User: My target is a YCII-related domain-containing protein, or possibly one domain of it.

Target sequence: MSTYCVEYVYDDRDDRRSEVRPEHREFLKGLLARDVLLASGPWVGPPSPEPAGGAAAGALLVLRGDSPEGVLAVLDQDPFRREGLVTERVVRRWDPVIGPWS

Starting minibinder, 92 residues: RLEKYGLTKAEITVAYLMFRPALENDGTFDMRDFEVFFENEEEKRAFMEKIRRFVVPLGENRYRVTPEGEAFLLEVARIKYPYSYRRFLARR

Predicted starting complex, target first:
């Protein structure tokens, strides 16, 4: 069991994401209750320094899992994914050496 | 009210996610995709007994959603997820 950071990249349908967000949050709360999800939240504002072309909306999710493939399989059930609102998912294994999840 | 089904709030959320193929896909699901929501086999078995009328086993870990399961899905969407409810009705 390892920890993984998953970065979501969203398409530009911000209004559609707002409409689906209650389902998305309930899904994530279900994972949180099982200690599968450790944290989740959208990026707030662009990165600093801001890239010249701007930045798509997105989110960071932190999950426990056995492999990147397993983590993505769990997240395939995310209502944002099922509605086609997530254009890319980047998974990296992360070692939380310092913090509440070490 | 959804309390009439004898499911906890967490169980309603899982069943809702499981049953979406009735209106979005071919009406089937693989139970392995949802095992993360159960702490152990006893909890999973108890849940499956509660939803028994909503599904038909197809063998292995696969299930088909019944008309009763589809009706449950629509009622949860009607109460909690009005955007998805309208999309589901448009697909019917």
């Amino acid at each position: 069991m390892s920890t993984y950071c998953v970065e979501y990249v969203y398409d530009d349908r911000d209004d559609r994401r707002s409409e689906v967000r209650p389902e998305h949050r309930e899904f994530l709360k279900g994972l949180l209750a099982r200690d599968v999800l450790l944290a989740s939240g959208p990026w707030v504002g662009p990165p600093s320094p801001e890239p010249a072309g701007g930045a798509a909306a997105g989110a960071l999710l932190v999950l426990r899992g056995d492999s990147p493939e397993g983590v993505l399989a769990v997240l395939d059930q995310d209502p944002f994914r099922r509605e086609g609102l997530v254009t890319e998912r980047v998974v990296r294994r992360w070692d939380p050496v310092i913090g509440p999840w070490s | 009210r959804l309390e009439k089904y004898g499911l906890t709030k967490a169980e309603i959320t899982v069943a809702y996610l499981m049953f979406r193929p009735a209106l979005e896909n071919d009406g089937t699901f693989d139970m392995r995709d949802f095992e993360v929501f159960f702490e152990n086999e006893e909890e999973k078995r108890a849940f499956m007994e509660k939803i028994r009328r909503f599904v038909v086993p197809l063998g292995e870990n696969r299930y088909r959603v019944t008309p009763e399961g589809e009706a449950f899905l629509l009622e949860v969407a009607r109460i909690k997820y009005p955007y998805s409810y309208r999309r589901f009705l448009a697909r019917r």

Where does the binder sit?

Reply: On a mostly helical site. The target's F27, L31, V74 and P79 offer nonpolar surface, among acidic E19, E23, E26 and E83 and basic R16, R34 and R82. All structures, and the effect of every swap, are computed predictions rather than measurements. Each variant is compared with the parent, meaning the best design so far.

User: What does F88L do?

Reply: Binder F88, in helix 5, has no steady contact with the target. The prediction is essentially unchanged, and the parent stays. Leucine makes no steady contact either, which probably explains the tolerance, although contacts around target R82 shift.

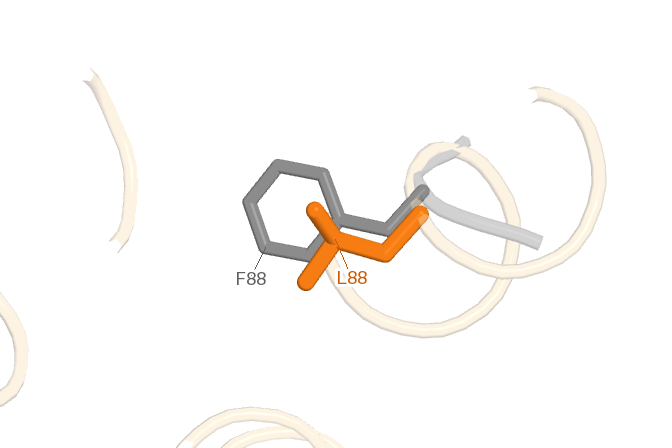
F88L, with the old side chain gray and the new one orange; target residues, blue in close-ups, are too distant to draw here. The close-ups each come from a single predicted structure, whose polar contacts are dashed; the description keeps to bonds found in a majority of the models.

User: What about L17Q, E24D and V36W together?

Reply: In binder helix 1, L17 rests on target F27 and P79 and makes a backbone hydrogen bond to R82, while E24 pairs with target R82 near E83. Binder V36, in helix 2, meets target L31, V36 and V74. The variant comes out far behind in the prediction and is dropped. It has no reliable pose; lost nonpolar contact or crowding by tryptophan could contribute.

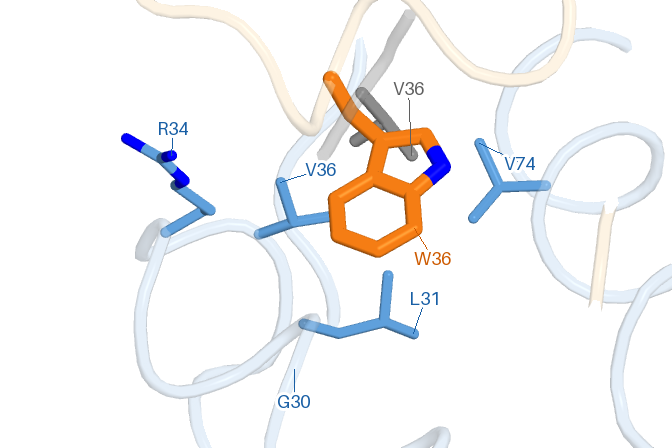
V36W with target G30, L31, R34, V36 and V74.

User: And L17Q alone?

Reply: This replaces only the leucine lying against target F27 and P79. It is expected to hurt greatly, so leucine stays. The binder cannot be placed with confidence, plausibly because a polar amide suits that nonpolar patch poorly. This swap could suffice to explain the previous result, though it does not clear the other two.

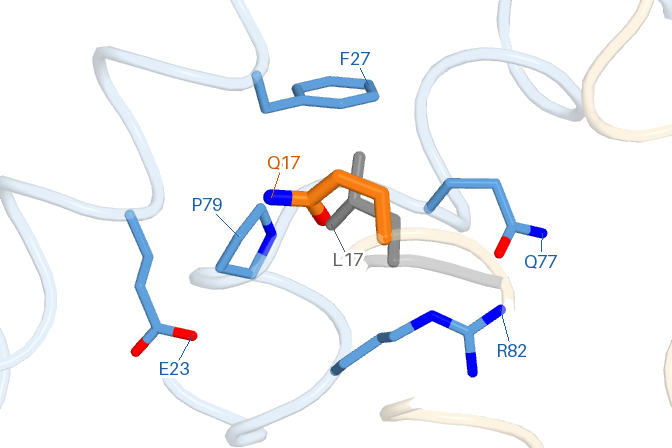
L17Q with target E23, F27, Q77, P79 and R82.

User: How does Y16K fare?

Reply: Binder Y16, in helix 1, lies against target E23 and hydrogen-bonds to it. Lysine is predicted to diminish binding sharply and is not kept. No dependable pose emerges. Although a positive charge looks attractive beside glutamate, a flexible lysine probably cannot replace a broad ring holding a hydroxyl in place.

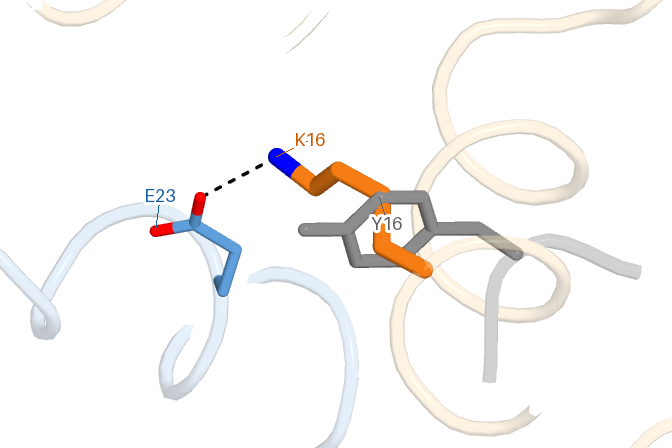
Y16K beside target E23.

User: What happens with V36L?

Reply: The binder's V36 nestles against the target's L31, V36 and V74. The modelled interface deteriorates severely, so valine stays. The variant's placement is uncertain, but the space may fit only a compact side chain, which would also agree with the earlier variant containing tryptophan.

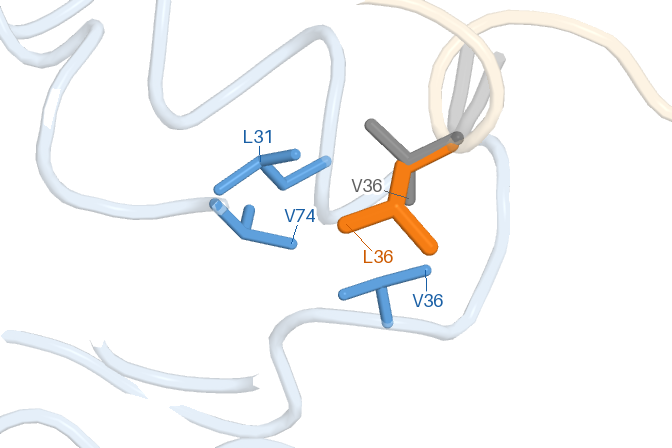
V36L laid onto the parent's pose, with target L31, V36 and V74.

User: What about T13Y, R20H and E43Y?

Reply: In binder helix 1, T13 touches target E26, and R20 forms salt bridges with target E23 and E83. Binder E43, in helix 3, pairs with target R34. This variant is expected to be a much weaker binder and is discarded. It finds no convincing pose. Losing charge pairs is a plausible cause, but no swap can be singled out.

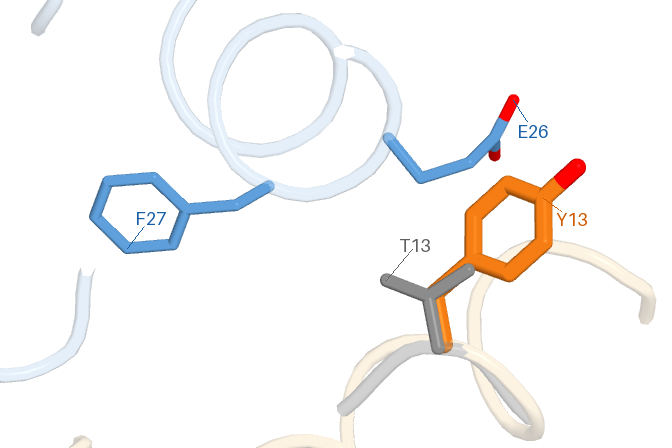
T13Y laid onto the parent's pose, with target E26 and F27.

User: And L17F with D33L and E43D?

Reply: Binder L17 sits on target F27 and P79, binder D33 in helix 2 grazes target Q77, and binder E43 pairs with target R34. The combination comes out behind in the prediction, so the parent stands. Its pose is too uncertain to show whether the larger ring, the lost charge or the shorter acid is responsible.

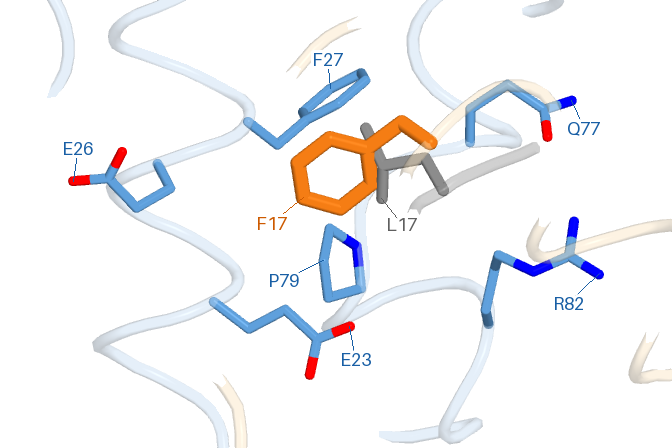
L17F with target E23, E26, F27, Q77, P79 and R82.

User: What do T13F, E41P and R78A do?

Reply: Binder T13 touches target E26, while the binder's E41 in helix 3 and R78 in helix 4 have no steady target partners. Together the swaps are expected to hurt, and none is kept. The new contacts are unclear. A bulky ring might crowd the interface, or proline might disturb its helix.

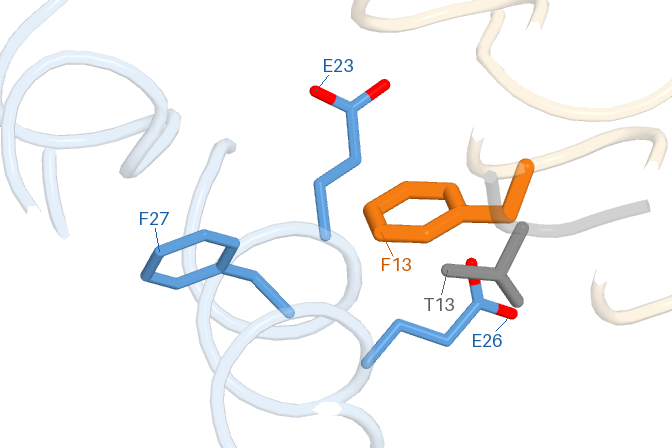
T13F with target E23, E26 and F27.

User: How about E43S?

Reply: Binder E43 forms a salt bridge with target R34. The variant comes out about level in the prediction, and the parent stays. Serine has no steady target contact, and the binder adopts a different pose. The bridge may be dispensable, though the changed pose makes that inference less secure.

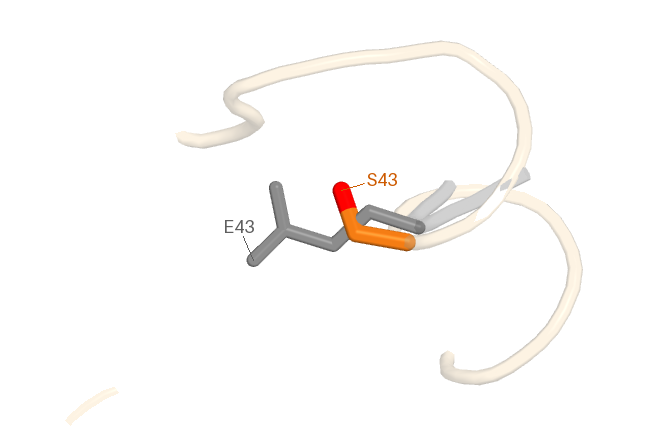
E43S with the old binder laid onto the new pose and no target residue near enough to draw.

User: What does R20W do?

Reply: Binder R20 bridges target E23 and E83 while lying against the like-charged target R82. Tryptophan is predicted to diminish binding greatly, so arginine stays. There is no trustworthy pose to inspect, but a bulky neutral ring probably cannot satisfy those acids as arginine's positive tip does.

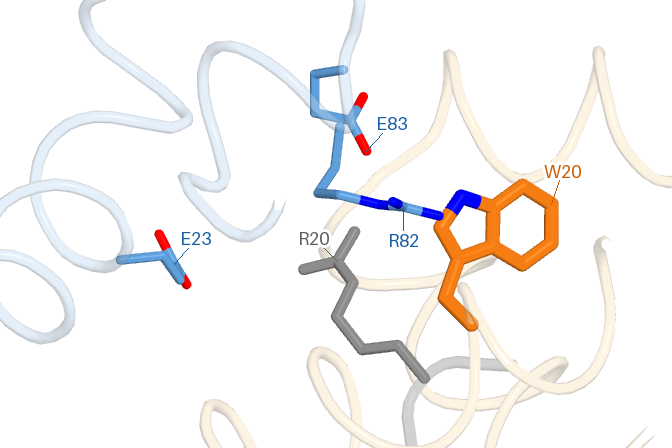
R20W with target E23, R82 and E83.

User: And Y81Q?

Reply: Binder Y81, in the loop before helix 5, leans on target P22 and E23. The variant falls far behind in the prediction and is set aside. Its placement is unresolved. Aromatic rings often stack well on proline, and glutamine probably lacks the flat surface needed here.

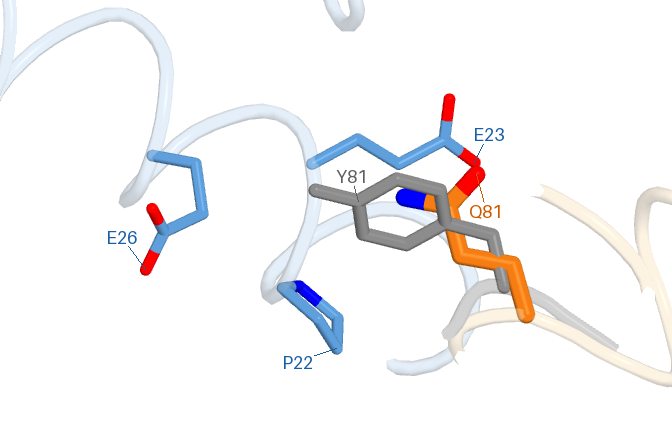
Y81Q laid onto the parent's pose, with target P22, E23 and E26.

User: What about F34L?

Reply: Binder F34, in helix 2, rests against target Q77. The swap is expected to hurt badly, and phenylalanine stays. No reliable pose results, and the old contact hardly explains so large an effect. The ring may also support the binder's own fold.

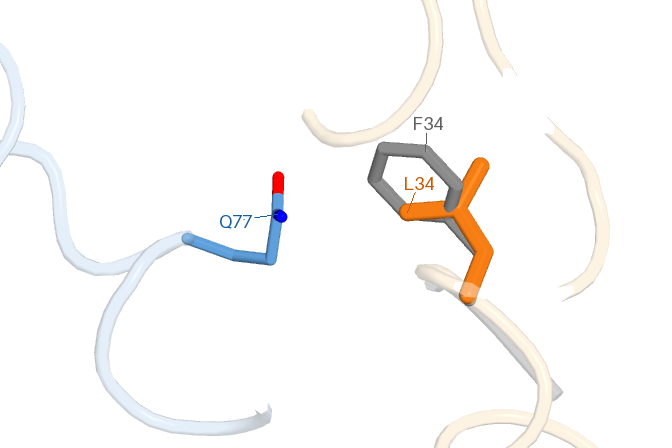
F34L beside target Q77.

User: How does E39A fare?

Reply: Binder E39, in the loop after helix 2, forms a salt bridge with target R34. The modelled interface improves, and this variant becomes the parent. Alanine only brushes R34, so the contacts do not explain the gain. Perhaps another acid is unnecessary when binder E43 already pairs with that arginine.

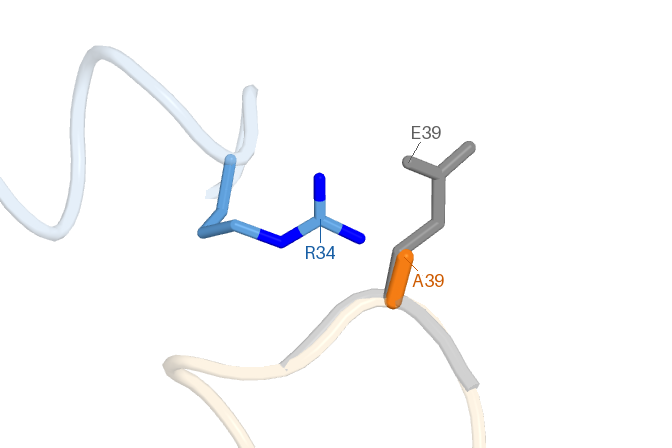
E39A beside target R34.

User: What does L17F do on this parent?

Reply: Binder L17 contacts target F27 and P79, with a backbone hydrogen bond to R82. The prediction barely moves, so the swap is not adopted. Phenylalanine still meets F27 and P79, but the hydrogen bond goes, and binder R20 no longer rests on target R82. The ring seems to fit without gaining partners.

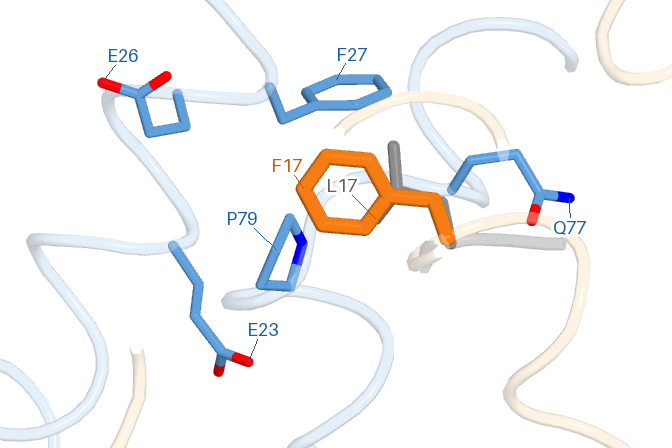
L17F with target E23, E26, F27, Q77 and P79.

User: And F38Q?

Reply: Binder F38, in the loop after helix 2, only skims target R34. The variant is expected to be a far weaker binder and is dropped. It has no settled pose. So faint a contact explains little; the ring may instead brace the binder internally and position helix 2.

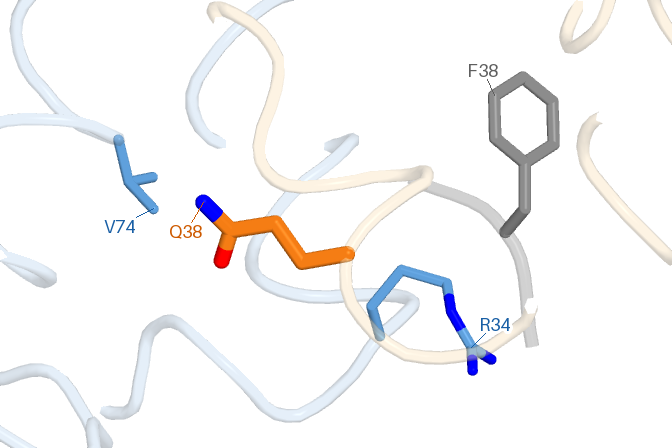
F38Q laid onto the parent's pose, with target R34 and V74.

User: What about A10E, E24D and Y81F?

Reply: Binder A10, in helix 1, has no steady target contact. Binder E24 pairs with target R82 near E83, and binder Y81 leans on target P22 and E23. The variant comes out ahead in the prediction, and all three swaps join E39A in the parent.

Binder E10 grazes target A33 and R34, while D24 loses the salt bridge and stays near target E83. Binder F81 keeps the old contacts and adds target E26. Elsewhere, binder Y83 gains a hydrogen bond to target E83, and binder L17 and R20 lose contacts with target R82. Keeping a ring at 81 probably preserves what glutamine could not, but no single swap can take the credit.

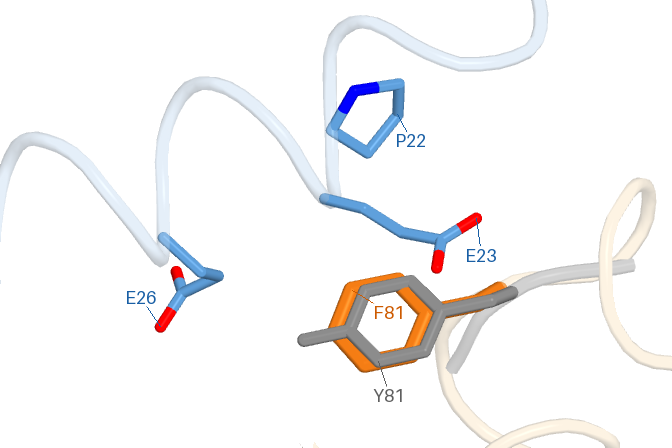
Y81F with target P22, E23 and E26.

User: What happens with F37N?

Reply: Binder F37, in helix 2, covers target F27, G30 and L31. The modelled interface deteriorates sharply, so phenylalanine stays. The new pose is unreliable. Glycine leaves room on the target helix for a ring to lie close, and small, polar asparagine probably leaves that nonpolar surface poorly covered.

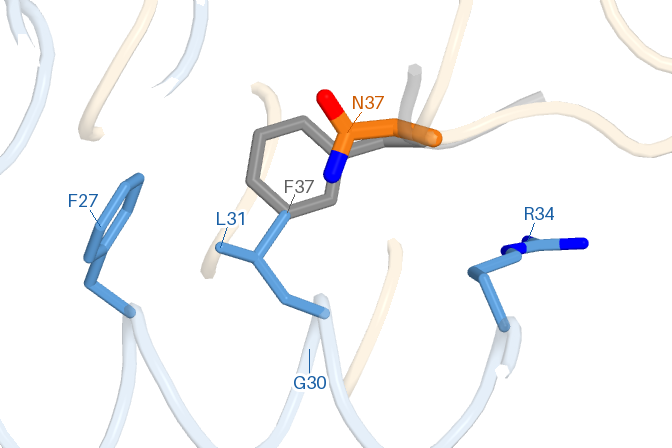
F37N with target F27, G30, L31 and R34.

User: What does L17F do on the current parent?

Reply: Here binder L17 rests only on target F27. The swap is predicted to boost binding and is carried forward. Phenylalanine reaches target E23, E26, F27 and P79, and binder R20 now also meets P79. The same swap was neutral before, so the intervening changes may have left leucine fitting more loosely, with space for a ring to fill.

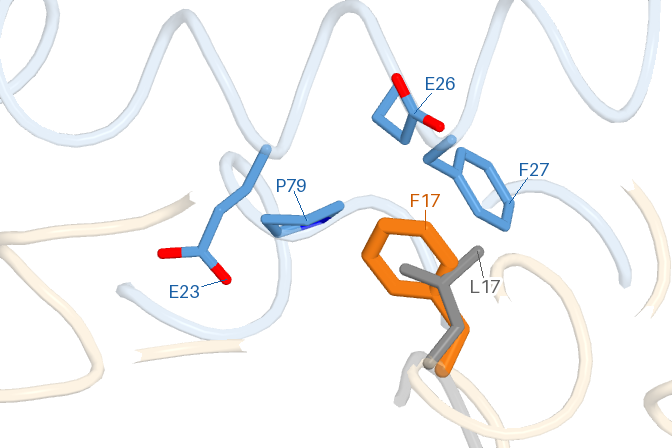
L17F with target E23, E26, F27 and P79.

User: And R86A?

Reply: In this parent, binder R86 in helix 5 forms a salt bridge with target E19. Alanine is expected to hurt greatly and is not kept. It has no steady target contact. Binder Y83 also loses its hold on target E83, binder R20 leaves target P79, and binder R87 comes near the like-charged target R16. The bridge probably helps seat helix 5.

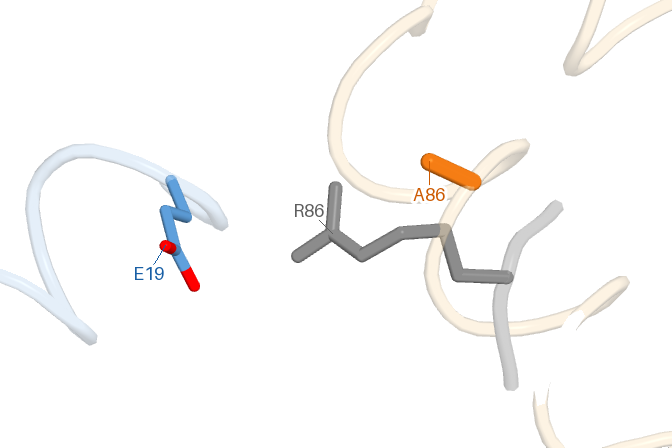
R86A beside target E19.

User: Which design is best overall?

Reply: The one carrying A10E, L17F, E24D, E39A and Y81F. It comes out far ahead of the start in the prediction, with a confidently modelled interface in which binder D24 pairs with target R82 and binder K80 with target E26.

Final sequence: RLEKYGLTKEEITVAYFMFRPALDNDGTFDMRDFEVFFANEEEKRAFMEKIRRFVVPLGENRYRVTPEGEAFLLEVARIKFPYSYRRFLARR

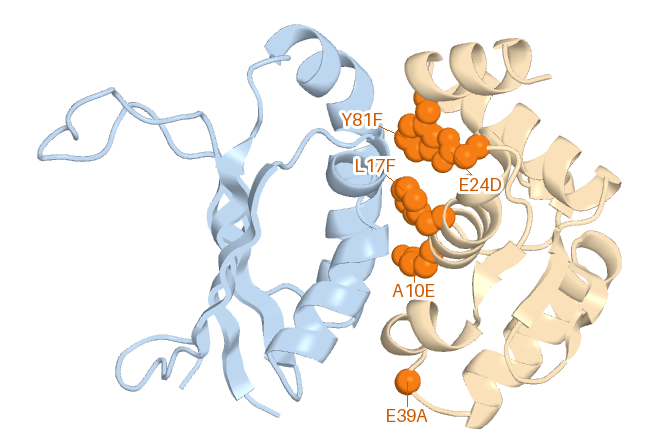
The final complex, with the target pale blue, the binder pale orange and side chains that differ from the start as orange spheres.

User: What does this target want from a binder?

Reply: The predictions favor nonpolar cover around target F27, supplied by phenylalanine at binder position 37 and leucine or phenylalanine at 17, where the ring's advantage depends on the rest of the sequence. Nearby, they favor compact valine at binder position 36, against target V74.

For the target's acids, they favor binder Y16 hydrogen-bonding to E23, binder R20 bridging E23 and E83, and binder R86 pairing with E19. They also prefer an aromatic ring at binder position 81, over target P22, and phenylalanine at binder positions 34 and 38, despite the modest contacts there. Salt bridges to target R34 appear more negotiable, with alanine preferred to glutamate at binder position 39.

The swaps to avoid in the binder, according to the predictions, are polar amides at 17, 37, 38 or 81, lysine at 16, leucine at 34, extra bulk at 36, and those that remove the positive charge at 20 or 86.